# Substitutions in a minibinder against an Alcanivorax DUF6957 protein

The target is a DUF6957 domain-containing protein from an unclassified Alcanivorax, and the sequence here may be just one domain of it. The site combines the N-terminal loop, part of a helix, several strand residues and neighboring loops, mixing hydrophobic side chains with acidic ones.

Target sequence: MLPFIPIFDLQHFRSQFDLNGSAEEILFSNYEGKDVETVIAEAQSVSSKPPCIVGAWVIIDLDLDERQAAQLEANGINPTLLYSQFLIDDFRERWPLGSHVFSTPVTKDLGNGLIETGNTLYVLWGKGYRMRMTLDHAARIQDSV

Starting 90-residue minibinder: MTDKDMYDDAFSLLDSLKEKYKDSPYKNKKITKQIKVVKDSFEEGKSVEELKKIVSIFAMVMGLVFEGDEESKNQLADAVLKLESYIKNQ

Backbone model:
């Protein structure tokens, strides 16, 4: 096995942002042994948004109180975000490779590691996590990017 | 120069990988660009710590490009080890 896969450092991440919630480990990737051009073609067949391939990722569900939830619902905003510690390839070439990425709210979960936001189709590569956190915690992560 | 030989051998391996995928527009473009980024970084005289980070990022990006091709991954690993050894000897 080659050591060239970005790995999310969950323990360091929790320590850095004072997070103590549970984290569900997720392996969407059926891409071991699968050609990246095939993965890109599949992604482009289900979305018109430009692909952004990320590793070392976490899907963030916002743990909102009733007031916060009502505000987001009133504005049509889903309380789900994506954070990545390693940008592998961005078809819009917005950031240097290896950058941390913090998304706008998720608009569609297309399954099989494909997640849309307003302007981007994220391709979740390898193993990652799903966790809940407060809006304040998510804001601190966003400010660190 | 032994260090010069490691450097030249690493990029010779990477150029072979580039040639292997010359008929894949995505892979050819990606390999070409990333080799240039790494080579330019060495020629600019970046610090040992900067070069280690740049080579690490390079390895992870190229690992995705070569997914599903074990021979290419082995050649990538060999080239990366040569570059890491070159950095260590600076």
């Amino acid at each position: 096995m080659l050591p060239f896969i970005p790995i999310f450092d969950l323990q360091h991440f929790r320590s850095q942002f004072d997070l103590n919630g549970s984290a569900e480990e997720i392996l969407f990737s059926n891409y071991e042994g699968k050609d990246v051009e095939t993965v890109i073609a599949e992604a482009q067949s289900v979305s018109s948004k430009p692909p952004c391939i990320v590793g070392a990722w976490v899907i963030i569900d916002l743990d909102l109180d009733e007031r916060q939830a009502a505000q987001l619902e009133a504005n049509g905003i889903n309380p789900t975000l994506l954070y990545s510690q390693f940008l592998i390839d961005d078809f819009r070439e917005r950031w240097p490779l290896g950058s941390h990425v913090f998304s706008t709210p998720v608009t569609k979960d297309l399954g099989n590691g494909l997640i849309e936001t307003g302007n981007t189709l994220y391709v979740l590569w390898g193993k990652g996590y799903r966790m809940r956190m407060t809006l304040d915690h998510a804001a601190r992560i966003q400010d660190s990017v | 120069m032994t260090d010069k030989d490691m450097y030249d051998d690493a990029f010779s391996l990477l150029d072979s990988l580039k040639e292997k995928y010359k008929d894949s527009p995505y892979k050819n473009k990606k390999i070409t660009k990333q080799i240039k980024v790494v080579k330019d970084s060495f020629e600019e005289g970046k610090s040992v710590e900067e070069l280690k980070k740049i080579v690490s990022i390079f390895a992870m990006v190229m690992g995705l490009v070569f997914e599903g091709d074990e021979e290419s991954k082995n050649q990538l690993a060999d080239a990366v080890l040569k570059l890491e050894s070159y950095i260590k000897n600076q």

All structures and outcomes below come from a structural model, so treat them as plausible predictions that no experiment has checked.

At the start, binder helix 2 lays Y26 against target V36, E37, I40 and F91, while its lysines pair with target D35, D89 and E93. Helix 3 covers a hydrophobic surface that includes target F86, I88, L97 and W125. Helices 3 and 4 both meet target F4. Each variant is made from the incumbent, meaning the best design so far, and compared with it.

## 1. S24T + Y26L + Q34E

This variant is predicted to weaken binding greatly. In the incumbent, binder S24 hydrogen bonds to target E37, binder Y26 adds a hydrogen bond to target D89 to its packing, and binder Q34 only grazes target L97. The variant has no reliable bound structure, so its contacts are unknown. Leucine lacks both the ring and the hydroxyl of tyrosine, a plausible cost, although the other substitutions may contribute. The starting design stays.

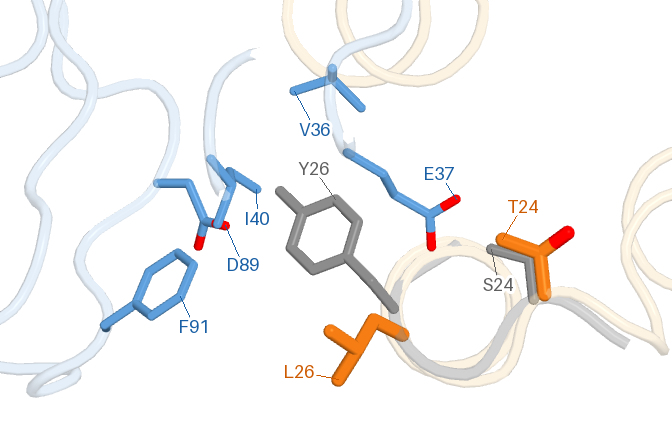
Y26L and S24T overlaid on the incumbent's pose near target V36, E37, I40, D89 and F91, with old side chains gray, new ones orange and target residues blue. In every panel, a dashed line is a polar contact in that particular model; the description keeps to bonds found in a majority of the models.

## 2. K27H + E67I

Together these are predicted to diminish binding sharply, and neither is kept. Binder K27, in helix 2, forms a salt bridge with target D35. Binder E67, in the loop after helix 3, rests against target E32 and W125 and hydrogen bonds to the backbone of target G33. The model cannot place the variant with confidence. Histidine is mostly neutral and an isoleucine side chain cannot hydrogen bond, so two polar links may go at once.

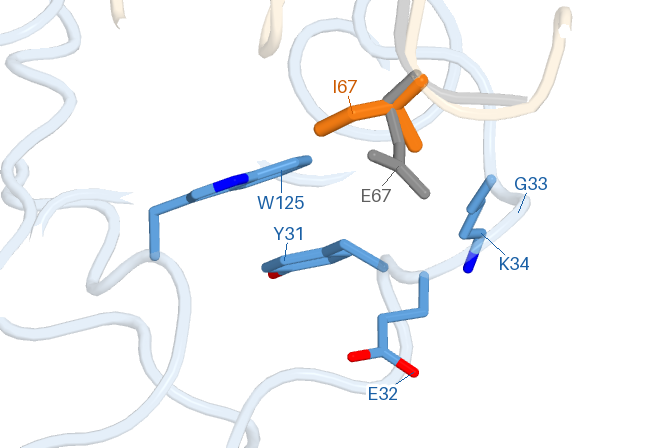
E67I overlaid on the incumbent's pose near target E32, G33 and W125.

## 3. Y26W + K33M + E67K

The combination is predicted to weaken binding, so the incumbent stands. Binder W26 keeps tyrosine's packing partners and still hydrogen bonds to target D89, as an indole NH can. However, binder M33 gives up the salt bridge to target E93, and binder K67 only skims the target loop around G33, without the backbone hydrogen bond or the packing against target W125. These losses may outweigh a new salt bridge between binder K29 and target E93. Tryptophan's own effect cannot be separated out.

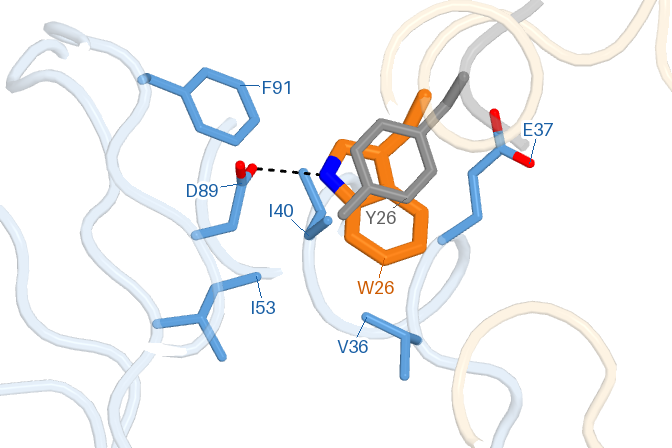
Y26W among target V36, E37, I40, D89 and F91.

## 4. Y26R + E67P

This pair is predicted to weaken binding severely and is dropped. No dependable complex emerges. Arginine might seem a match for target E37 and D89, but it probably replaces binder Y26 poorly against hydrophobic target V36, I40 and F91. Proline at binder position 67 restricts the loop and has no donor for the hydrogen bond to target G33.

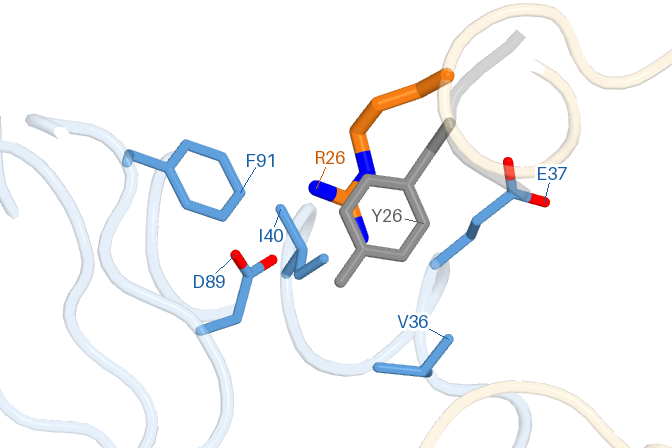
Y26R overlaid on the incumbent's pose near target V36, E37, I40, D89 and F91.

## 5. K30M + E67S

This variant is predicted to boost binding and becomes the incumbent. Binder M30, in helix 2, loses lysine's salt bridge to target D89 but still lies against that residue. Binder S67 trades glutamate's packing for hydrogen bonds to the backbone of both target G33 and K34. Elsewhere, binder A77 gains contact with target M1.

A small hydroxyl side chain suits exposed backbone, and removing a negative charge beside target E32 may also help. Neither substitution is tested alone, so the credit belongs to the pair, and both carry forward.

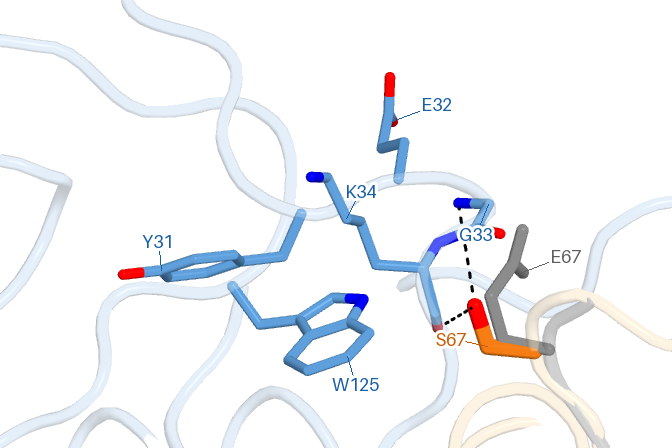
E67S beside target E32, G33, K34 and W125.

## 6. M30E + A59M

These substitutions are predicted to diminish binding greatly, and both are discarded. In the incumbent, binder M30 touches target D89, and binder A59 in helix 3 touches target F4. The variant's placement is too uncertain to read contacts from. Glutamate would put like charges side by side, while methionine may crowd an aromatic ring that sits comfortably against alanine's methyl group.

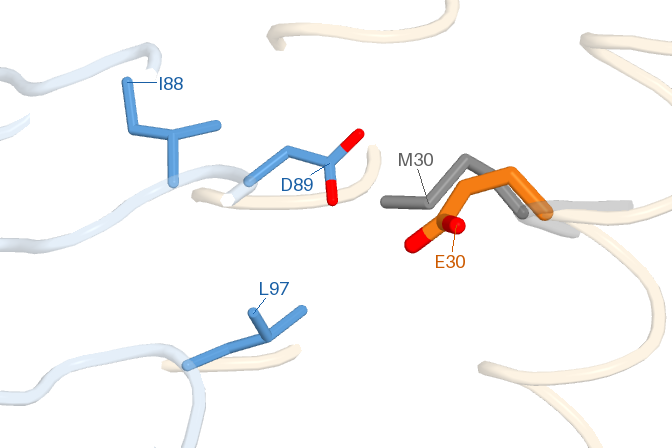
M30E overlaid on the incumbent's pose near target I88, D89 and L97.

## 7. K33F + L76M + V80I

The trio is predicted to weaken binding substantially, leaving the incumbent in place. Binder L76 and V80, in helix 4, both contact target F4, whereas M76 and I80 contact target P3. Binder A77 also exchanges target M1 and F4 for L2. In helix 2, binder F33 finds no stable partner, where lysine had brushed target E93. The target's N-terminal loop appears to sit differently, and losing F4 from helix 4 is a likely cost.

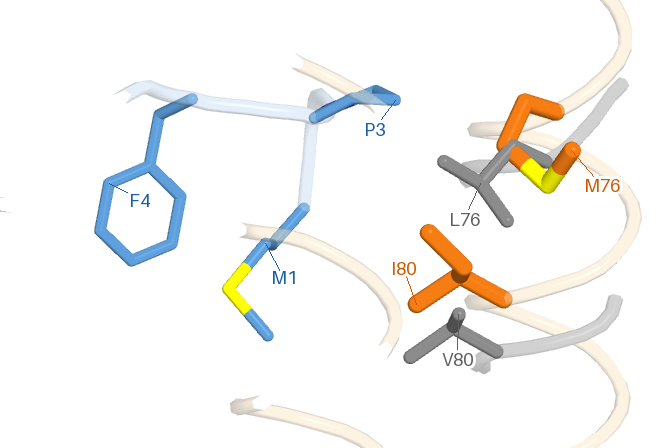
V80I and L76M beside target M1, P3 and F4.

## 8. Q34I + M60F

This pair is predicted to diminish binding by a wide margin and is not retained. Binder I34 makes fuller contact with target L97 than glutamine does. Binder F60, in helix 3, adds target I5 to methionine's partners, P6 and F86. Meanwhile, binder I57 loses target L97, and binder A77 loses target M1 and F4. The new packing seems to come at the expense of existing packing, a risk when adding bulk to an occupied interface.

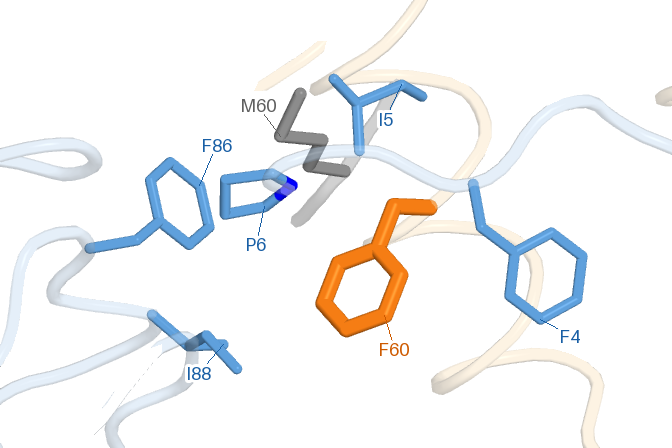
M60F among target F4, I5, P6, F86 and I88.

## 9. Y26F + K33D

The variant is predicted to weaken binding sharply and is set aside. The model finds no trustworthy binding arrangement. Phenylalanine keeps the ring of binder Y26 but lacks the hydroxyl for bonding to target D89. Aspartate at binder position 33 also puts a negative charge near target E93. Either change could be responsible.

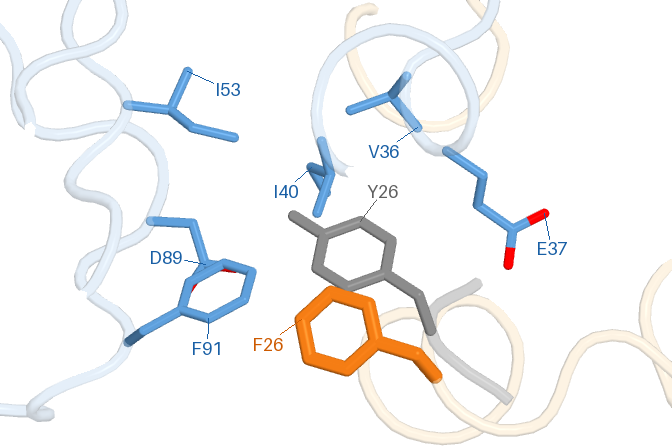
Y26F overlaid on the incumbent's pose near target V36, I40, D89 and F91.

## 10. M60I + S67V

Combined, these are predicted to diminish binding heavily, so the incumbent holds. Binder V67 still touches target G33 but loses serine's hydrogen bonds to the target backbone. Binder I60 keeps target P6 and F86 and adds F4, yet binder A59 and A77 both lose that ring. The missing hydrogen bonds and the changed seating of target F4 are both reasonable explanations.

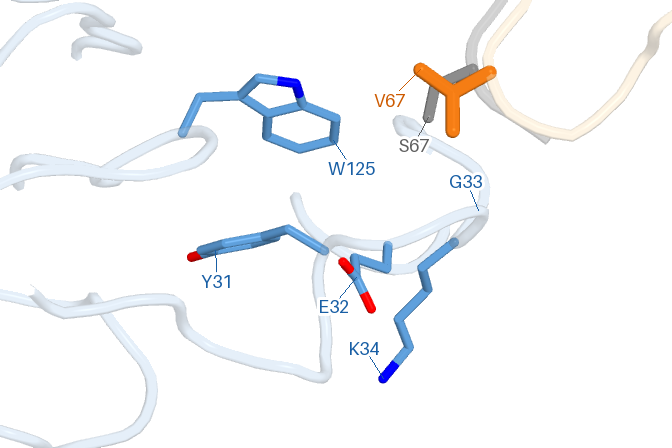
S67V beside target E32, G33, K34 and W125.

## 11. Y26F + A59I

This combination is predicted to weaken binding greatly and goes no further. Its contacts cannot be assigned reliably. Binder position 26 again loses its donor for target D89, while a branched side chain replaces binder A59 against target F4. A second poor result with Y26F, beside a different partner, raises the suspicion that the hydroxyl matters, though isoleucine could be harmful too.

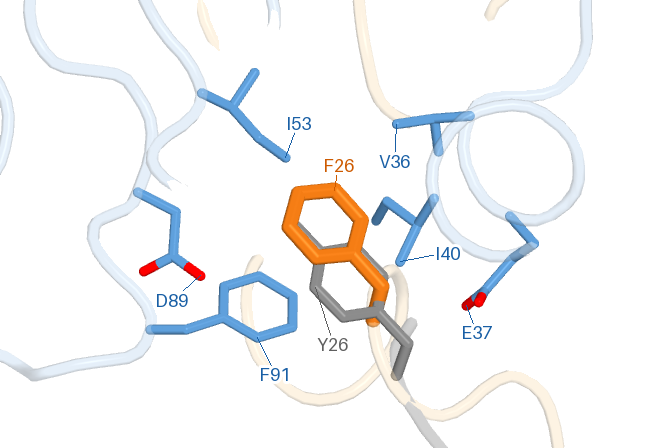
Y26F with target V36, E37, I40, D89 and F91.

## 12. A59V + M60I + S67K

These three are predicted to diminish binding, and none is kept. Binder V59 meets target L2 and P3 instead of F4, and binder I60 keeps target F86 but trades P6 for P3 and I5. Binder K67 makes only glancing contact where serine hydrogen bonds to target G33 and K34. Binder S24 also loses its hydrogen bond to target E37. A new salt bridge from binder K33 to target D89 apparently cannot make up for these changes.

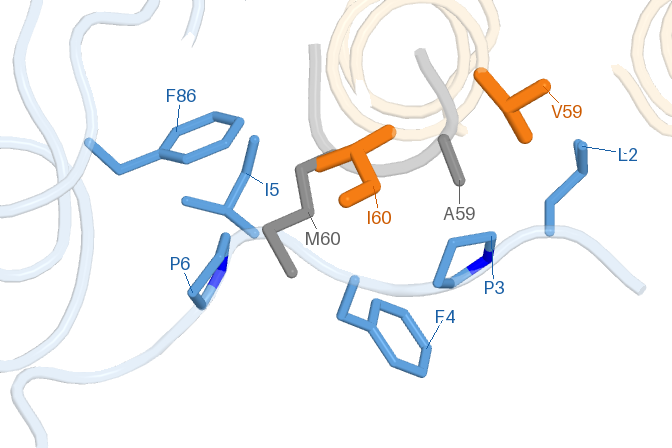
M60I and A59V beside target L2, P3, F4, I5, P6 and F86.

## 13. A59V + K73F

The pair is predicted to weaken binding, and the incumbent is unchanged. Binder F73, in helix 4, rests on target M1 and P3, where lysine only grazes P3 and F4. Binder V59 again contacts target P3 in place of F4. Farther away, the hydrogen bonds from binder S24 to target E37 and from binder S67 to target K34 disappear. The similarities between the two A59V variants suggest that even modest bulk here shifts the interface.

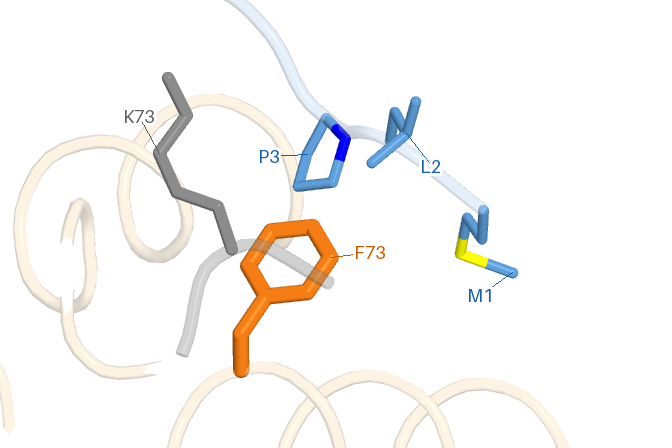
K73F beside target M1, L2 and P3.

## 14. S24N + K29N + A59W

This variant is predicted to diminish binding severely and is rejected. Binder N24 preserves the hydrogen bond to target E37, but binder N29, in helix 2, loses lysine's salt bridge to target E93. Binder W59 spreads over target M1, L2 and P3 without alanine's contact to F4. Once more, a larger residue seems to displace that ring, although the lost charge pair may also count.

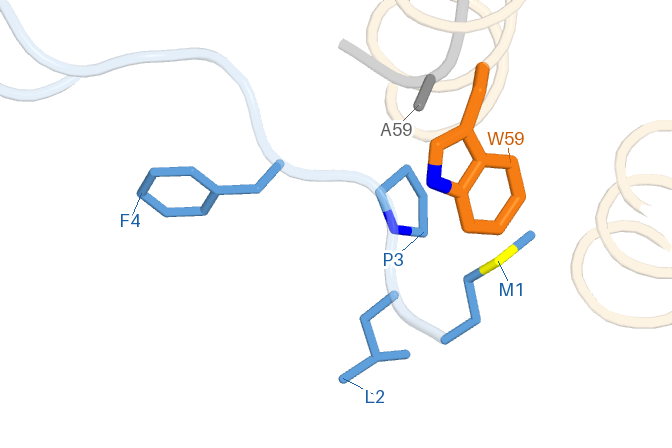
A59W beside target M1, L2, P3 and F4.

## 15. Y26F + M30I + L81F

Together these are predicted to weaken binding drastically, so none carries forward. In the incumbent, binder Y26 and M30 both contact target D89, and binder L81 in helix 4 contacts target M1. The variant has no well-defined bound position. That matches the other Y26F variants and points again to the hydroxyl, without isolating it.

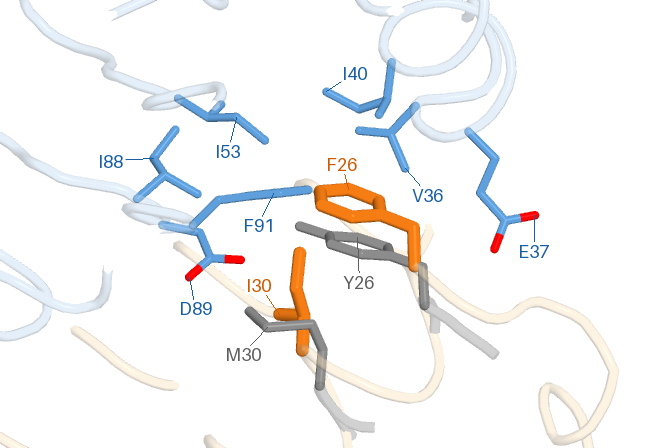
Y26F and M30I with target V36, I40, I88, D89 and F91.

## 16. M60R + L64V + G68N

This combination is predicted to strengthen binding and becomes the incumbent. Binder R60 keeps target P6 and F86 and adds F4. It forms no salt bridge, so its long chain and flat guanidinium group probably serve as packing surfaces. Binder A59 and A77 retain target F4, although A77 loses target M1.

Binder V64, in helix 3, keeps leucine's contacts with target V36, I88 and W125. In the following loop, binder N68 lies against target K34 and D35, where glycine hardly reaches the target. The gain may come from adding contacts while disturbing little, but no single substitution can claim it.

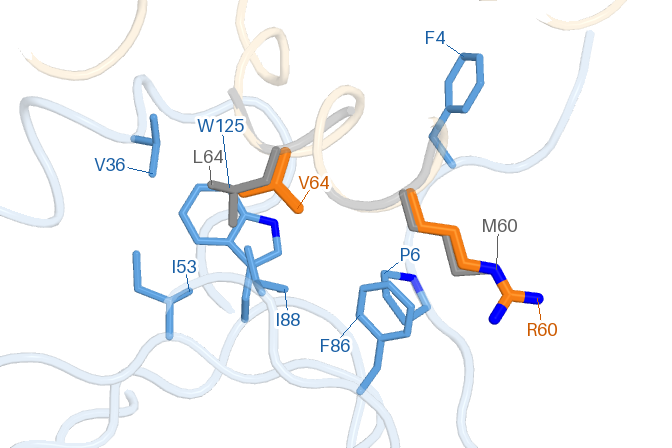
L64V and M60R among target F4, P6, V36, F86, I88 and W125.

## The resulting design

The best design is variant 16, which carries K30M + M60R + L64V + E67S + G68N. It is predicted to bind far more strongly than the start, with a confidently modelled interface.

Final sequence: MTDKDMYDDAFSLLDSLKEKYKDSPYKNKMITKQIKVVKDSFEEGKSVEELKKIVSIFARVMGVVFSNDEESKNQLADAVLKLESYIKNQ

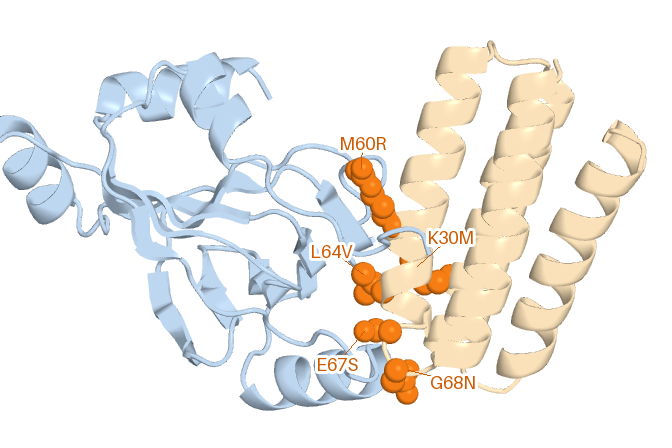
The whole final complex, with the target pale blue, the binder pale orange and side chains that differ from the start as orange spheres.

## What this target wants from a binder

Every variant changes several residues, so the preferences at single positions are inferences.

In binder helix 2, the predictions favor an aromatic hydrogen bond donor at position 26, with tyrosine covering target V36, I40 and F91 while reaching D89. Binder S24 and K27 supply polar partners for target E37 and D35, and methionine is accepted at binder position 30.

In helix 3, they favor aliphatic binder I57, V61 and V64 over target F86, I88, L97 and W125. Binder position 60 does best with a long, flexible side chain such as arginine or methionine. Target F4 is best seated against a small binder A59, supported by L76 and A77 in helix 4. In the connecting loop, compact polar residues, binder S67 and N68, suit the target stretch from G33 to D35.

The predictions disfavor designs that remove the donor at binder position 26, enlarge A59, put a ring or beta branch at 60, or place a hydrophobic residue, proline or lysine at 67. They also argue against acidic side chains facing target D89 or E93, and against extra packing that costs the binder its existing hold on target F4.